The target is the Sle1_048 protein from Streptomyces, possibly a single domain of it.

Target sequence: MAITTLAPADYSPAPIADPVTYKEAALLFMETGYPEFQSNLKTVVRKLTRWGTQDGLRTERRGGVDHVSFSDLLEAHARRHPSPGRP

Starting minibinder: SLRERKFEILIRFLRIMRERNPKAGEVLEFVKEVARRGRISMRKLEEMRRFVDRNLRGLNRDKAHFILRVAEEVVKRQ

Computed backbone of the complex, before any changes:
């Protein structure tokens, strides 16, 4: 099926399947109850953004705002806070 | 409201997931109902967690569990 409005992504790596802004991600991580996210929104946004730069996570700009993969952020969290019950 | 904003984000992720994983539709409808009622049945939540474990794999399973945890925590704070 052809998309009537085409983005440049057709000439580059596949689009991010589960895009989020860092603000959206921060809102969700703050709700998990994990102690490291018991801060104000701005602080949590900065933490997640720092993970993105540290881990080299891919971003895509949509509507003037950078988006990152929700899945990539979950993996970045797991790398920093491995659960005792997970390898 | 902030609660409504959080549920909007959760529902959007489930819609995206459903596009490639039709079984995520069950999770989507459950979360929409939790959002609408502002309450969560712990029995139905347990059933939905088992559904996720049986029907979603990999990161989609992890995302669905994350979403269910957020939905539970948001409504329990009332």
């Amino acid at each position: 099926m052809a998309i009537t409005t085409l983005a440049p992504a057709d000439y580059s790596p596949a689009p991010i399947a589960d895009p989020v802004t860092y603000k959206e991600a921060a809102l969700l991580f703050m709700e998990t109850g994990y102690p490291e996210f018991q801060s104000n929104l701005k602080t949590v946004v900065r933490k997640l953004t720092r993970w993105g730069t540290q881990d080299g996570l891919r971003t895509e700009r949509r509507g003037g705002v950078d988006h990152v993969s929700f899945s990539d952020l979950l993996e970045a969290h797991a790398r920093r806070h491995p659960s005792p019950g997970r390898p | 409201s902030l609660r409504e904003r959080k549920f909007e984000i959760l529902i959007r992720f489930l819609r995206i997931m459903r596009e490639r994983n039709p079984k995520a539709g069950e999770v989507l409808e459950f979360v929409k109902e939790v959002a609408r009622r502002g309450r969560i049945s712990m029995r139905k939540l347990e059933e939905m967690r088992r559904f996720v474990d049986r029907n979603l794999r990999g990161l989609n399973r992890d995302k669905a569990h994350f979403i269910l945890r957020v939905a539970e925590e948001v409504v329990k704070r009332q």

All structures and binding outcomes described here were predicted by computer, and none was measured.

## Design 1: Arg69 to Leu

With binder Arg69 swapped to Leu, the target was predicted to be held more weakly. The starting design remained the template, the best design so far and the base for the next swap. Arg69, on helix 4, had only grazed target Thr32 and Tyr34, and the variant could not be placed reliably, so the contacts did not explain the loss.

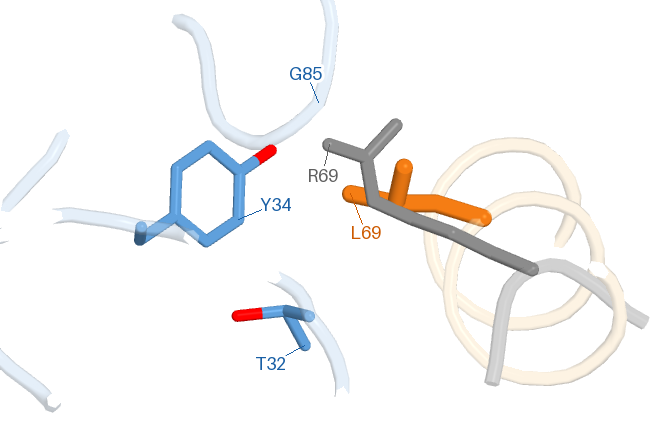
Arg69 to Leu near target Thr32, Tyr34 and Gly85, with the old side chain gray, the new one orange and target residues blue. Each close-up shows one of several predicted models, with close polar atoms joined by dashes; the text follows the consensus of the predictions, so the two can differ.

## Design 2: Phe66 to Ile

Following Phe66 to Ile, the binder was predicted to bind more weakly than the template. Phe66, on helix 4, had rested against a largely hydrophobic patch of target Leu28, Phe29, Thr32, Phe70 and Leu74. No dependable complex emerged, but the smaller, branched isoleucine probably could not cover the same surface as the ring. Phe66 stayed.

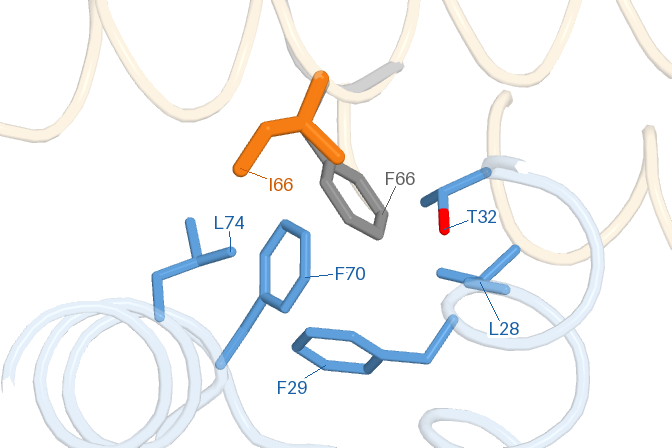
Phe66 to Ile, overlaid on the template's pose, among target Leu28, Phe29, Thr32, Phe70 and Leu74.

## Design 3: Arg12 to Val, Val70 to His

Carrying Arg12 to Val and Val70 to His, the binder was impaired in predicted binding and was set aside. Arg12, on helix 1, had formed a salt bridge with target Glu24, while Val70, on helix 4, had leaned on target Glu31. The variant's placement was uncertain, and either the lost charge or the bulkier histidine could have been responsible.

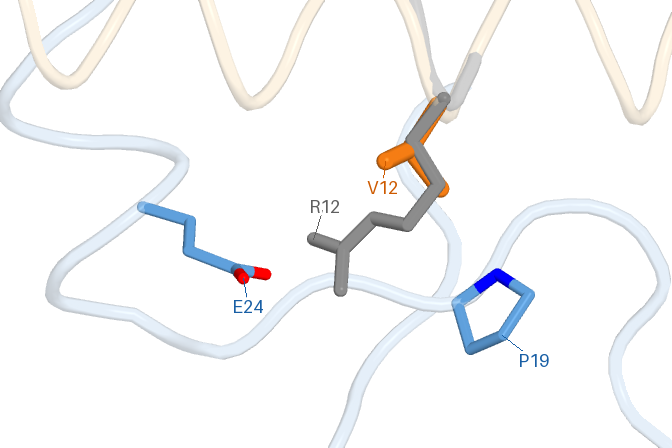
Arg12 to Val, overlaid on the template's pose, near target Pro19 and Glu24.

## Design 4: Ile9 to Ala, Leu10 to Tyr

Ile9 to Ala with Leu10 to Tyr was predicted to reduce affinity relative to the template. Both helix 1 residues had touched target Leu28, and Ile9 also met target Glu24. Alanine may have left a gap, or tyrosine may have crowded the interface, but there was no trustworthy complex to inspect. Neither swap was kept.

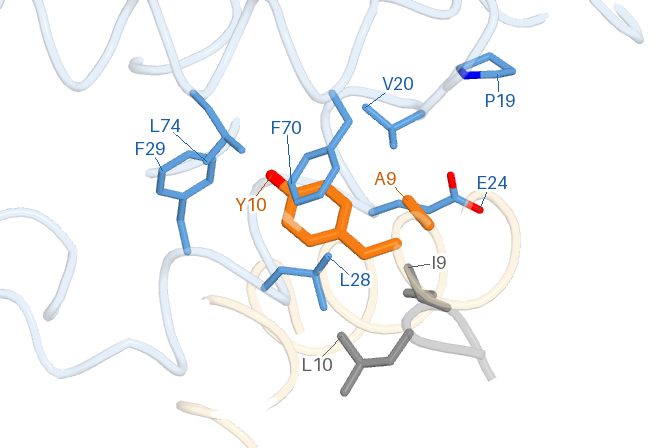
Ile9 to Ala and Leu10 to Tyr, overlaid on the template's pose, near target Val20, Glu24, Leu28 and Phe70.

## Design 5: Phe13 to Trp

With Phe13 swapped to Trp, the binder was expected to hold the target more weakly, and the template stood. Phe13, on helix 1, had nestled against target Val20, Leu28 and Phe70. Tryptophan is also aromatic, so its greater bulk was a plausible cause, although the variant found no convincing position on the target.

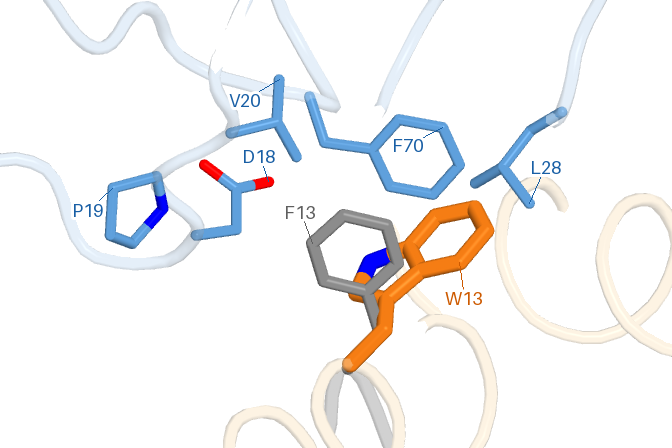
Phe13 to Trp, overlaid on the template's pose, beside target Val20, Leu28 and Phe70.

## Design 6: Leu59 to Ser, Phe66 to Ser

Following Leu59 to Ser and Phe66 to Ser, both on helix 4, modelled binding was weaker, and the pair was dropped. Leu59 had lain against target Ser71, and Phe66 had covered the target's hydrophobic patch. The new geometry was unresolved. Losing the ring was a likely contributor, given Design 2, but its share could not be separated from that of Leu59.

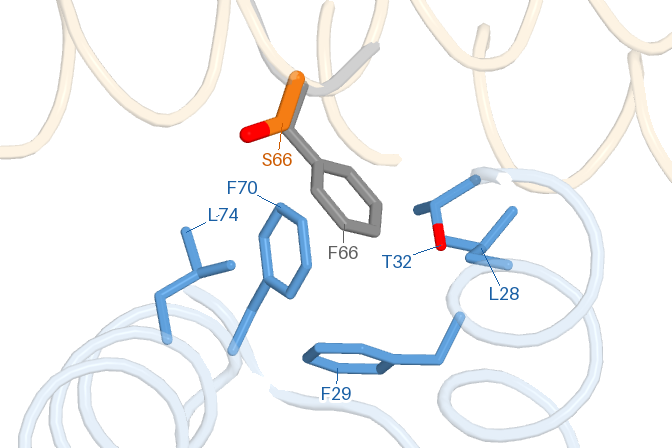
Phe66 to Ser, overlaid on the template's pose, among target Leu28, Phe29, Thr32, Phe70 and Leu74.

## Design 7: Ile16 to Tyr, Arg69 to His

Carrying Ile16 to Tyr and Arg69 to His, the binder was about unchanged in predicted binding, so the template stayed. Both original residues had only skimmed the target. Tyr16, on helix 1, now rested on target Ala17, while His69 met target Thr32 and Tyr34 and hydrogen-bonded to the Thr32 backbone. Losses elsewhere may have offset these gains: binder Phe13 left target Val20, binder Leu59 left target Ser71, and binder Lys63 lost its salt bridge to target Asp18.

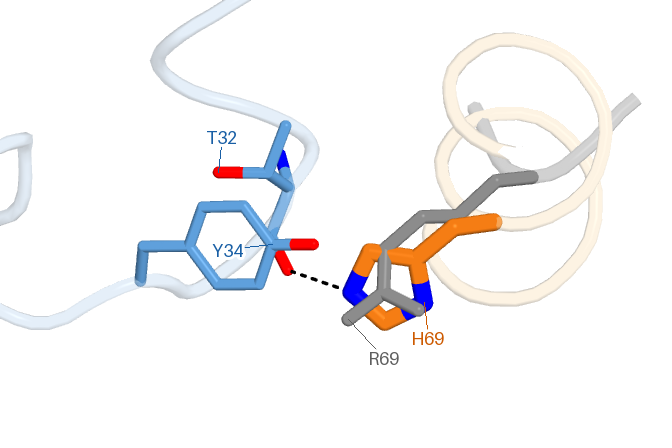
Arg69 to His beside target Thr32 and Tyr34.

## Design 8: Lys63 to Gln

Lys63 to Gln was predicted to enhance affinity greatly, and this design became the template. Lys63, on helix 4, had made a salt bridge to target Asp18, a hydrogen bond to target Ser71 and contact with target Phe70 and Leu74. Gln63 kept only the contact with Leu74.

The binder also shifted. Its Arg5 gained a hydrogen bond to the backbone of target Pro19, plus packing and a salt bridge with target Glu24, replacing binder Arg12 as that glutamate's partner. Packing was lost between binder Lys6 and target Glu31, and between binder Leu10 and target Leu28. A long, charged lysine may have been costly beside hydrophobic residues despite its salt bridge, and removing it may have let the binder seat more favorably.

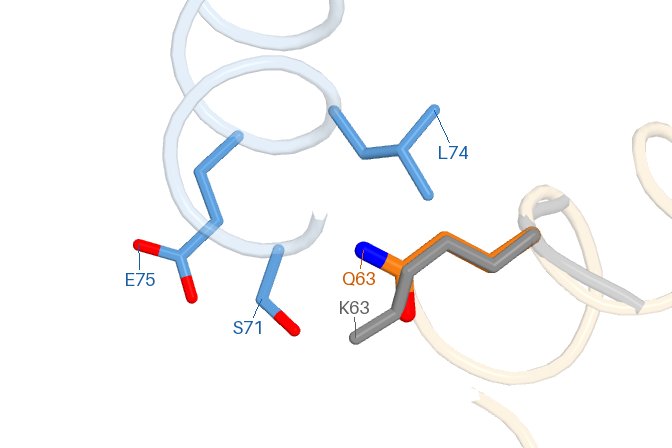
Lys63 to Gln, with the old binder overlaid on the new pose, near target Ser71, Leu74 and Glu75.

## Design 9: Ile16 to Ser

With binder Ile16 swapped to Ser, the target was predicted to be held less tightly. In the new template, Ile16 lay against target Ala17 and Asp18, whereas serine made no lasting contact. It was probably too short to reach this target loop, and Ile16 was retained.

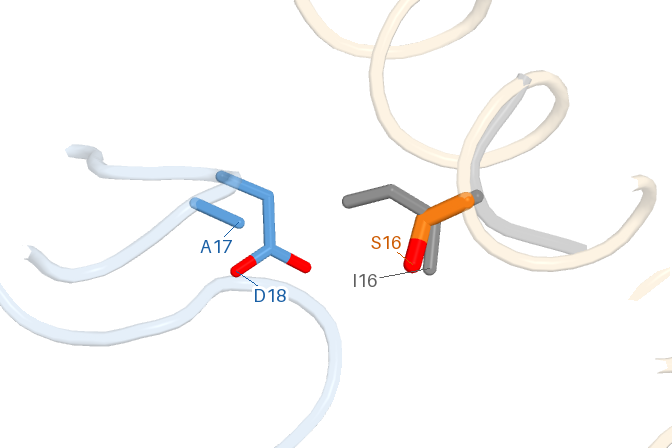
Ile16 to Ser beside target Ala17 and Asp18.

## Design 10: Lys6 to Ile, Asn21 to Glu

Following Lys6 to Ile and Asn21 to Glu, computed binding was far weaker, and neither swap was kept. Lys6, on helix 1, had touched target Leu28 and formed a salt bridge with target Glu31, while Asn21 sat in a binder loop without persistent target contact. The lost charge pair was the more obvious suspect, but the swaps were not separated and the variant had no reliable placement.

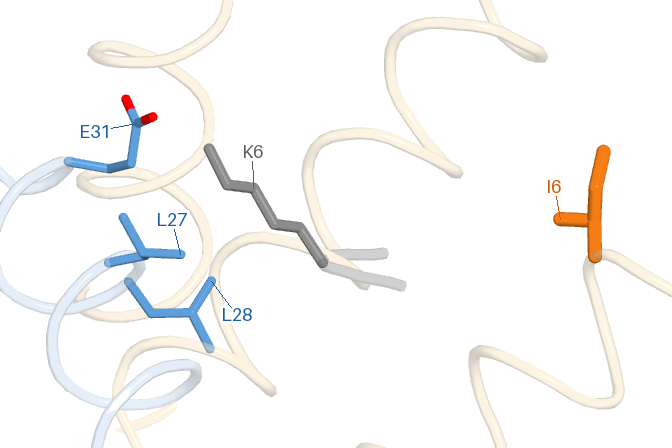
Lys6 to Ile, overlaid on the template's pose, near target Leu27, Leu28 and Glu31.

## Design 11: Arg5 to Asn

Carrying Arg5 to Asn on helix 1, the binder was severely impaired in predicted binding, so Arg5 stayed. Arginine had hydrogen-bonded to the backbone of target Pro19 and lain along target Glu24, pairing with its charge. The shorter, neutral asparagine merely brushed Glu24. Those losses may have mattered in this particular template, though they need not have been the whole cause.

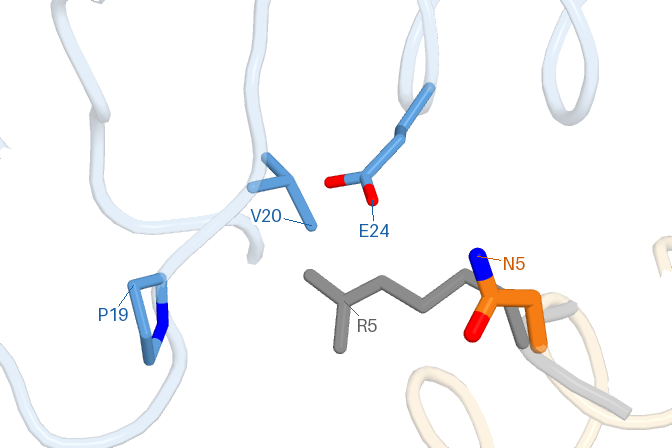
Arg5 to Asn near target Pro19, Val20 and Glu24.

## Design 12: Arg61 to Asp

Arg61 to Asp was predicted to reduce affinity sharply relative to the template and was discarded. Arg61, on helix 4, had scarcely reached target Arg86, and the variant gave no credible complex, so the contacts left the drop unexplained. Aspartate's poor fit to helices and the charge reversal were both possible causes.

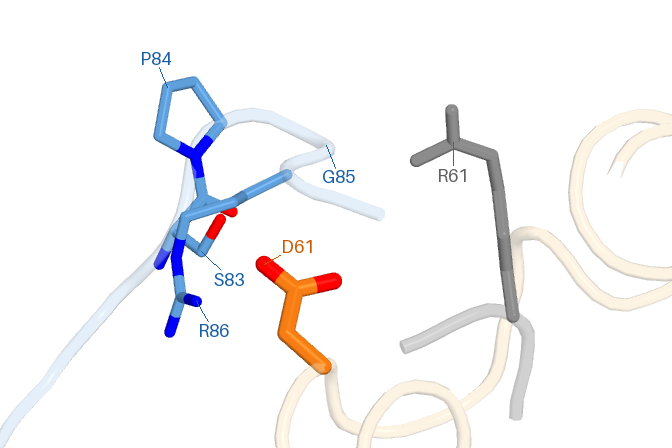
Arg61 to Asp, overlaid on the template's pose, near target Ser83, Pro84, Gly85 and Arg86.

## Design 13: Ile9 to Ser, Arg77 to Trp

With Ile9 to Ser and Arg77 to Trp, the binder was expected to hold the target far more weakly, and the template stood. Ile9 had fitted among target Val20, Glu24, Leu28 and Phe70, and Arg77, on helix 4, had formed a salt bridge with target Glu31. The variant could not be positioned with confidence. Lost hydrophobic packing, the lost charge pair or both could have accounted for the drop.

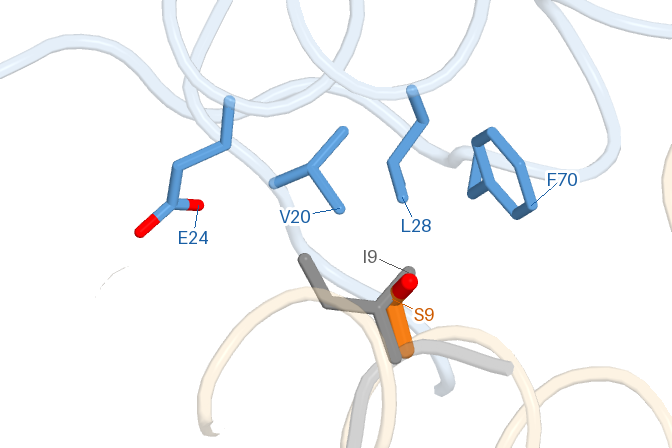
Ile9 to Ser, overlaid on the template's pose, among target Val20, Glu24, Leu28 and Phe70.

## Design 14: Arg12 to Asn, Phe13 to Glu

Following Arg12 to Asn and Phe13 to Glu, the binder was predicted to bind more strongly and became the template. Arg12 had rested on target Asp18, whereas Asn12 hydrogen-bonded to the backbone of target Ala17. Phe13 had touched target Phe70, Ser71 and Leu74. Glu13 stayed against target Phe70 and Ser71 and hydrogen-bonded to the serine, though it brought a like charge near target Asp18.

Elsewhere, binder Asp62 gained a hydrogen bond to target Ser83, and binder Phe66 lost contact with target Tyr34. The new hydrogen bonds may have outweighed the repulsion, but neither swap could be credited alone.

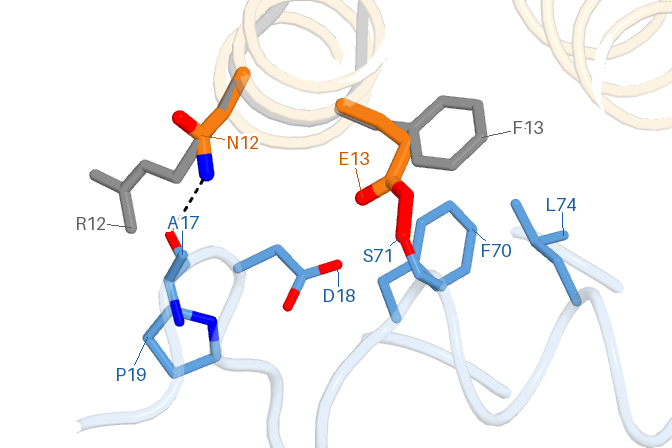
Arg12 to Asn and Phe13 to Glu near target Ala17, Asp18, Phe70, Ser71 and Leu74.

## Design 15: Arg5 to Tyr, Ile16 to Asn

Carrying Arg5 to Tyr and Ile16 to Asn, the binder was greatly impaired in modelled binding and was dropped. Tyr5 lay against target Glu24 and hydrogen-bonded to it, but lacked arginine's salt bridge and its bond to target Pro19. Asn16 only grazed target Ala17 and Asp18, where isoleucine had packed.

Binder Leu10 gained contact with target Phe70, while binder Leu2 left target Leu27 and binder Glu13 lost its hydrogen bond to target Ser71. Looser packing at position 16 echoed Design 9, although either swap could have contributed.

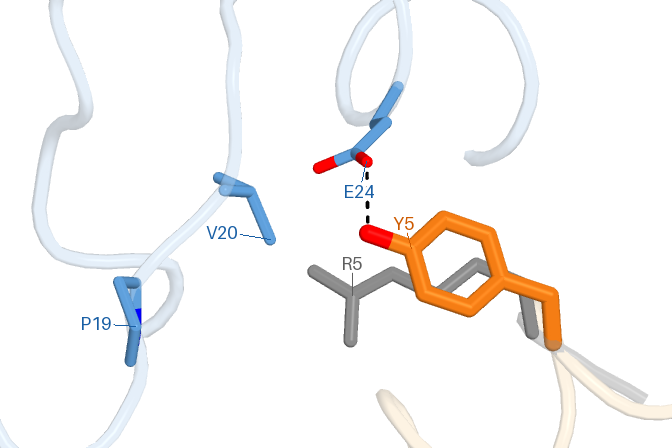
Arg5 to Tyr near target Pro19, Val20 and Glu24.

## Design 16: Gln63 to Ser, Glu73 to Asn

Gln63 to Ser with Glu73 to Asn was predicted to enhance affinity, and both helix 4 swaps entered the template. Ser63 retained only a trace of glutamine's contact with target Leu74. Glu73 had sat against target Glu31, whereas Asn73 hydrogen-bonded to the backbone of target Glu31 and Thr32, and binder Val70 gained contact with that threonine. Replacing an acid beside another acid with a neutral amide plausibly helped, though the swaps were not tested apart.

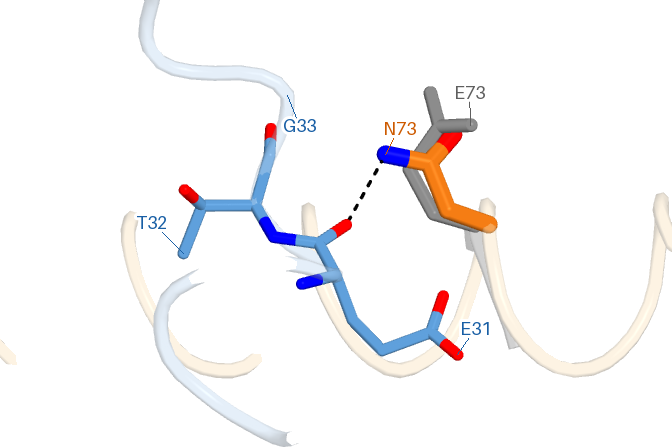
Glu73 to Asn beside target Glu31, Thr32 and Gly33.

## Design 17: Ile9 to Met, Arg69 to His

With Ile9 to Met and Arg69 to His, the binder was predicted to hold the target about equally tightly, leaving the template in place. Met9 kept isoleucine's contacts with target Val20, Glu24 and Leu28 but missed target Phe70, while binder Leu10 picked up target Leu28 and Phe70. His69 stayed against target Thr32 and Tyr34 without arginine's hydrogen bond to the Thr32 backbone. The gains and losses appeared to balance.

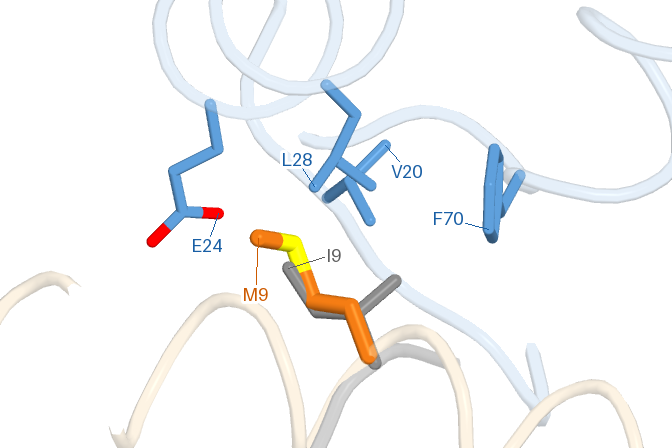
Ile9 to Met among target Val20, Glu24, Leu28 and Phe70.

## Design 18: Arg5 to Gln

Following Arg5 to Gln, the binder was predicted to bind about as strongly as before, and the swap was not carried forward. Gln5 hardly reached target Glu24, giving up the salt bridge and the bond to target Pro19, and binder Leu2 left target Leu27. Asparagine had lost the same position 5 interactions at great cost in Design 11, so those contacts did not explain the difference. Glutamine's better fit to a helix, or the swaps adopted in between, may have made the loss tolerable.

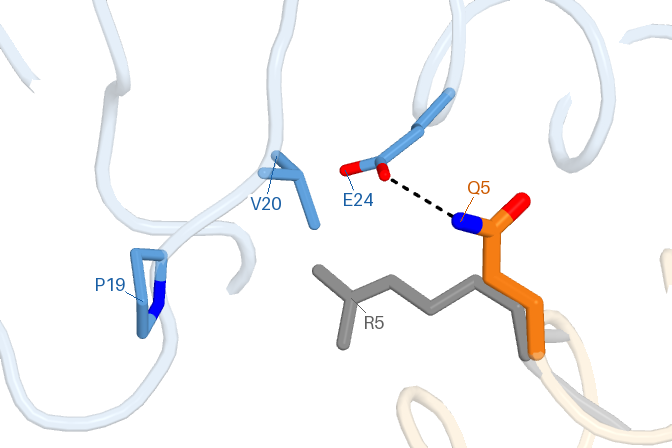
Arg5 to Gln near target Pro19, Val20 and Glu24.

## What the predictions favor

Design 16 ranked best overall, with far better predicted binding than the start. It differed from the start by Arg12 to Asn, Phe13 to Glu, Lys63 to Ser and Glu73 to Asn.

Final sequence: SLRERKFEILINELRIMRERNPKAGEVLEFVKEVARRGRISMRKLEEMRRFVDRNLRGLNRDSAHFILRVAENVVKRQ

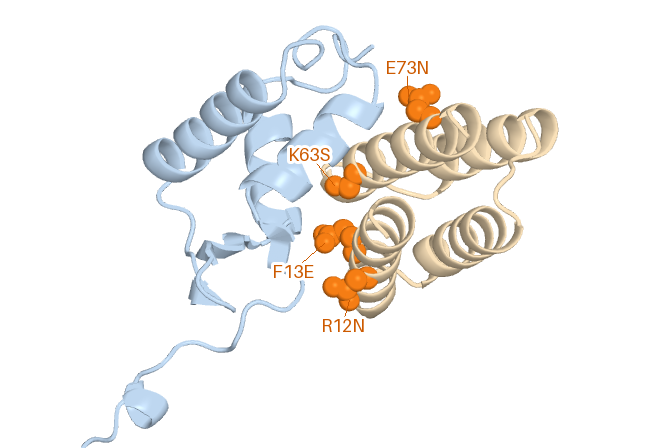
The final complex, with the target pale blue, the binder pale orange and the side chains that differ from the start as orange spheres.

The predictions favored a hydrophobic center built from binder helices 1 and 4. Binder Phe66 covered target Phe29, Thr32, Phe70 and Leu74, while a sizeable nonpolar residue at binder position 9, Ile or possibly Met, met target Val20 and Leu28. Binder Ile16 and Val70 extended the packing to the target's Ala17 and Thr32, respectively.

Around that center, the preferred contacts were polar. Binder Lys6 and Arg77 paired with target Glu31, and binder Asp62 with target Arg86. Binder Asn12 and Asn73 bonded to the target's backbone, and binder Glu13 to target Ser71, though each arrived in a paired swap. Binder position 63 did best with a neutral polar side chain, Gln or Ser. At binder position 5, Arg paired with target Glu24, but Gln served about as well in the final template.

The predictions argued against Lys at binder position 63, Ile at 66, Ser at 16, Trp at 13, Leu at 69, Asp at 61 and Asn at 5. On the less direct evidence of paired swaps, they also disfavored shrinking binder position 9 or removing the positive charges facing target Glu31.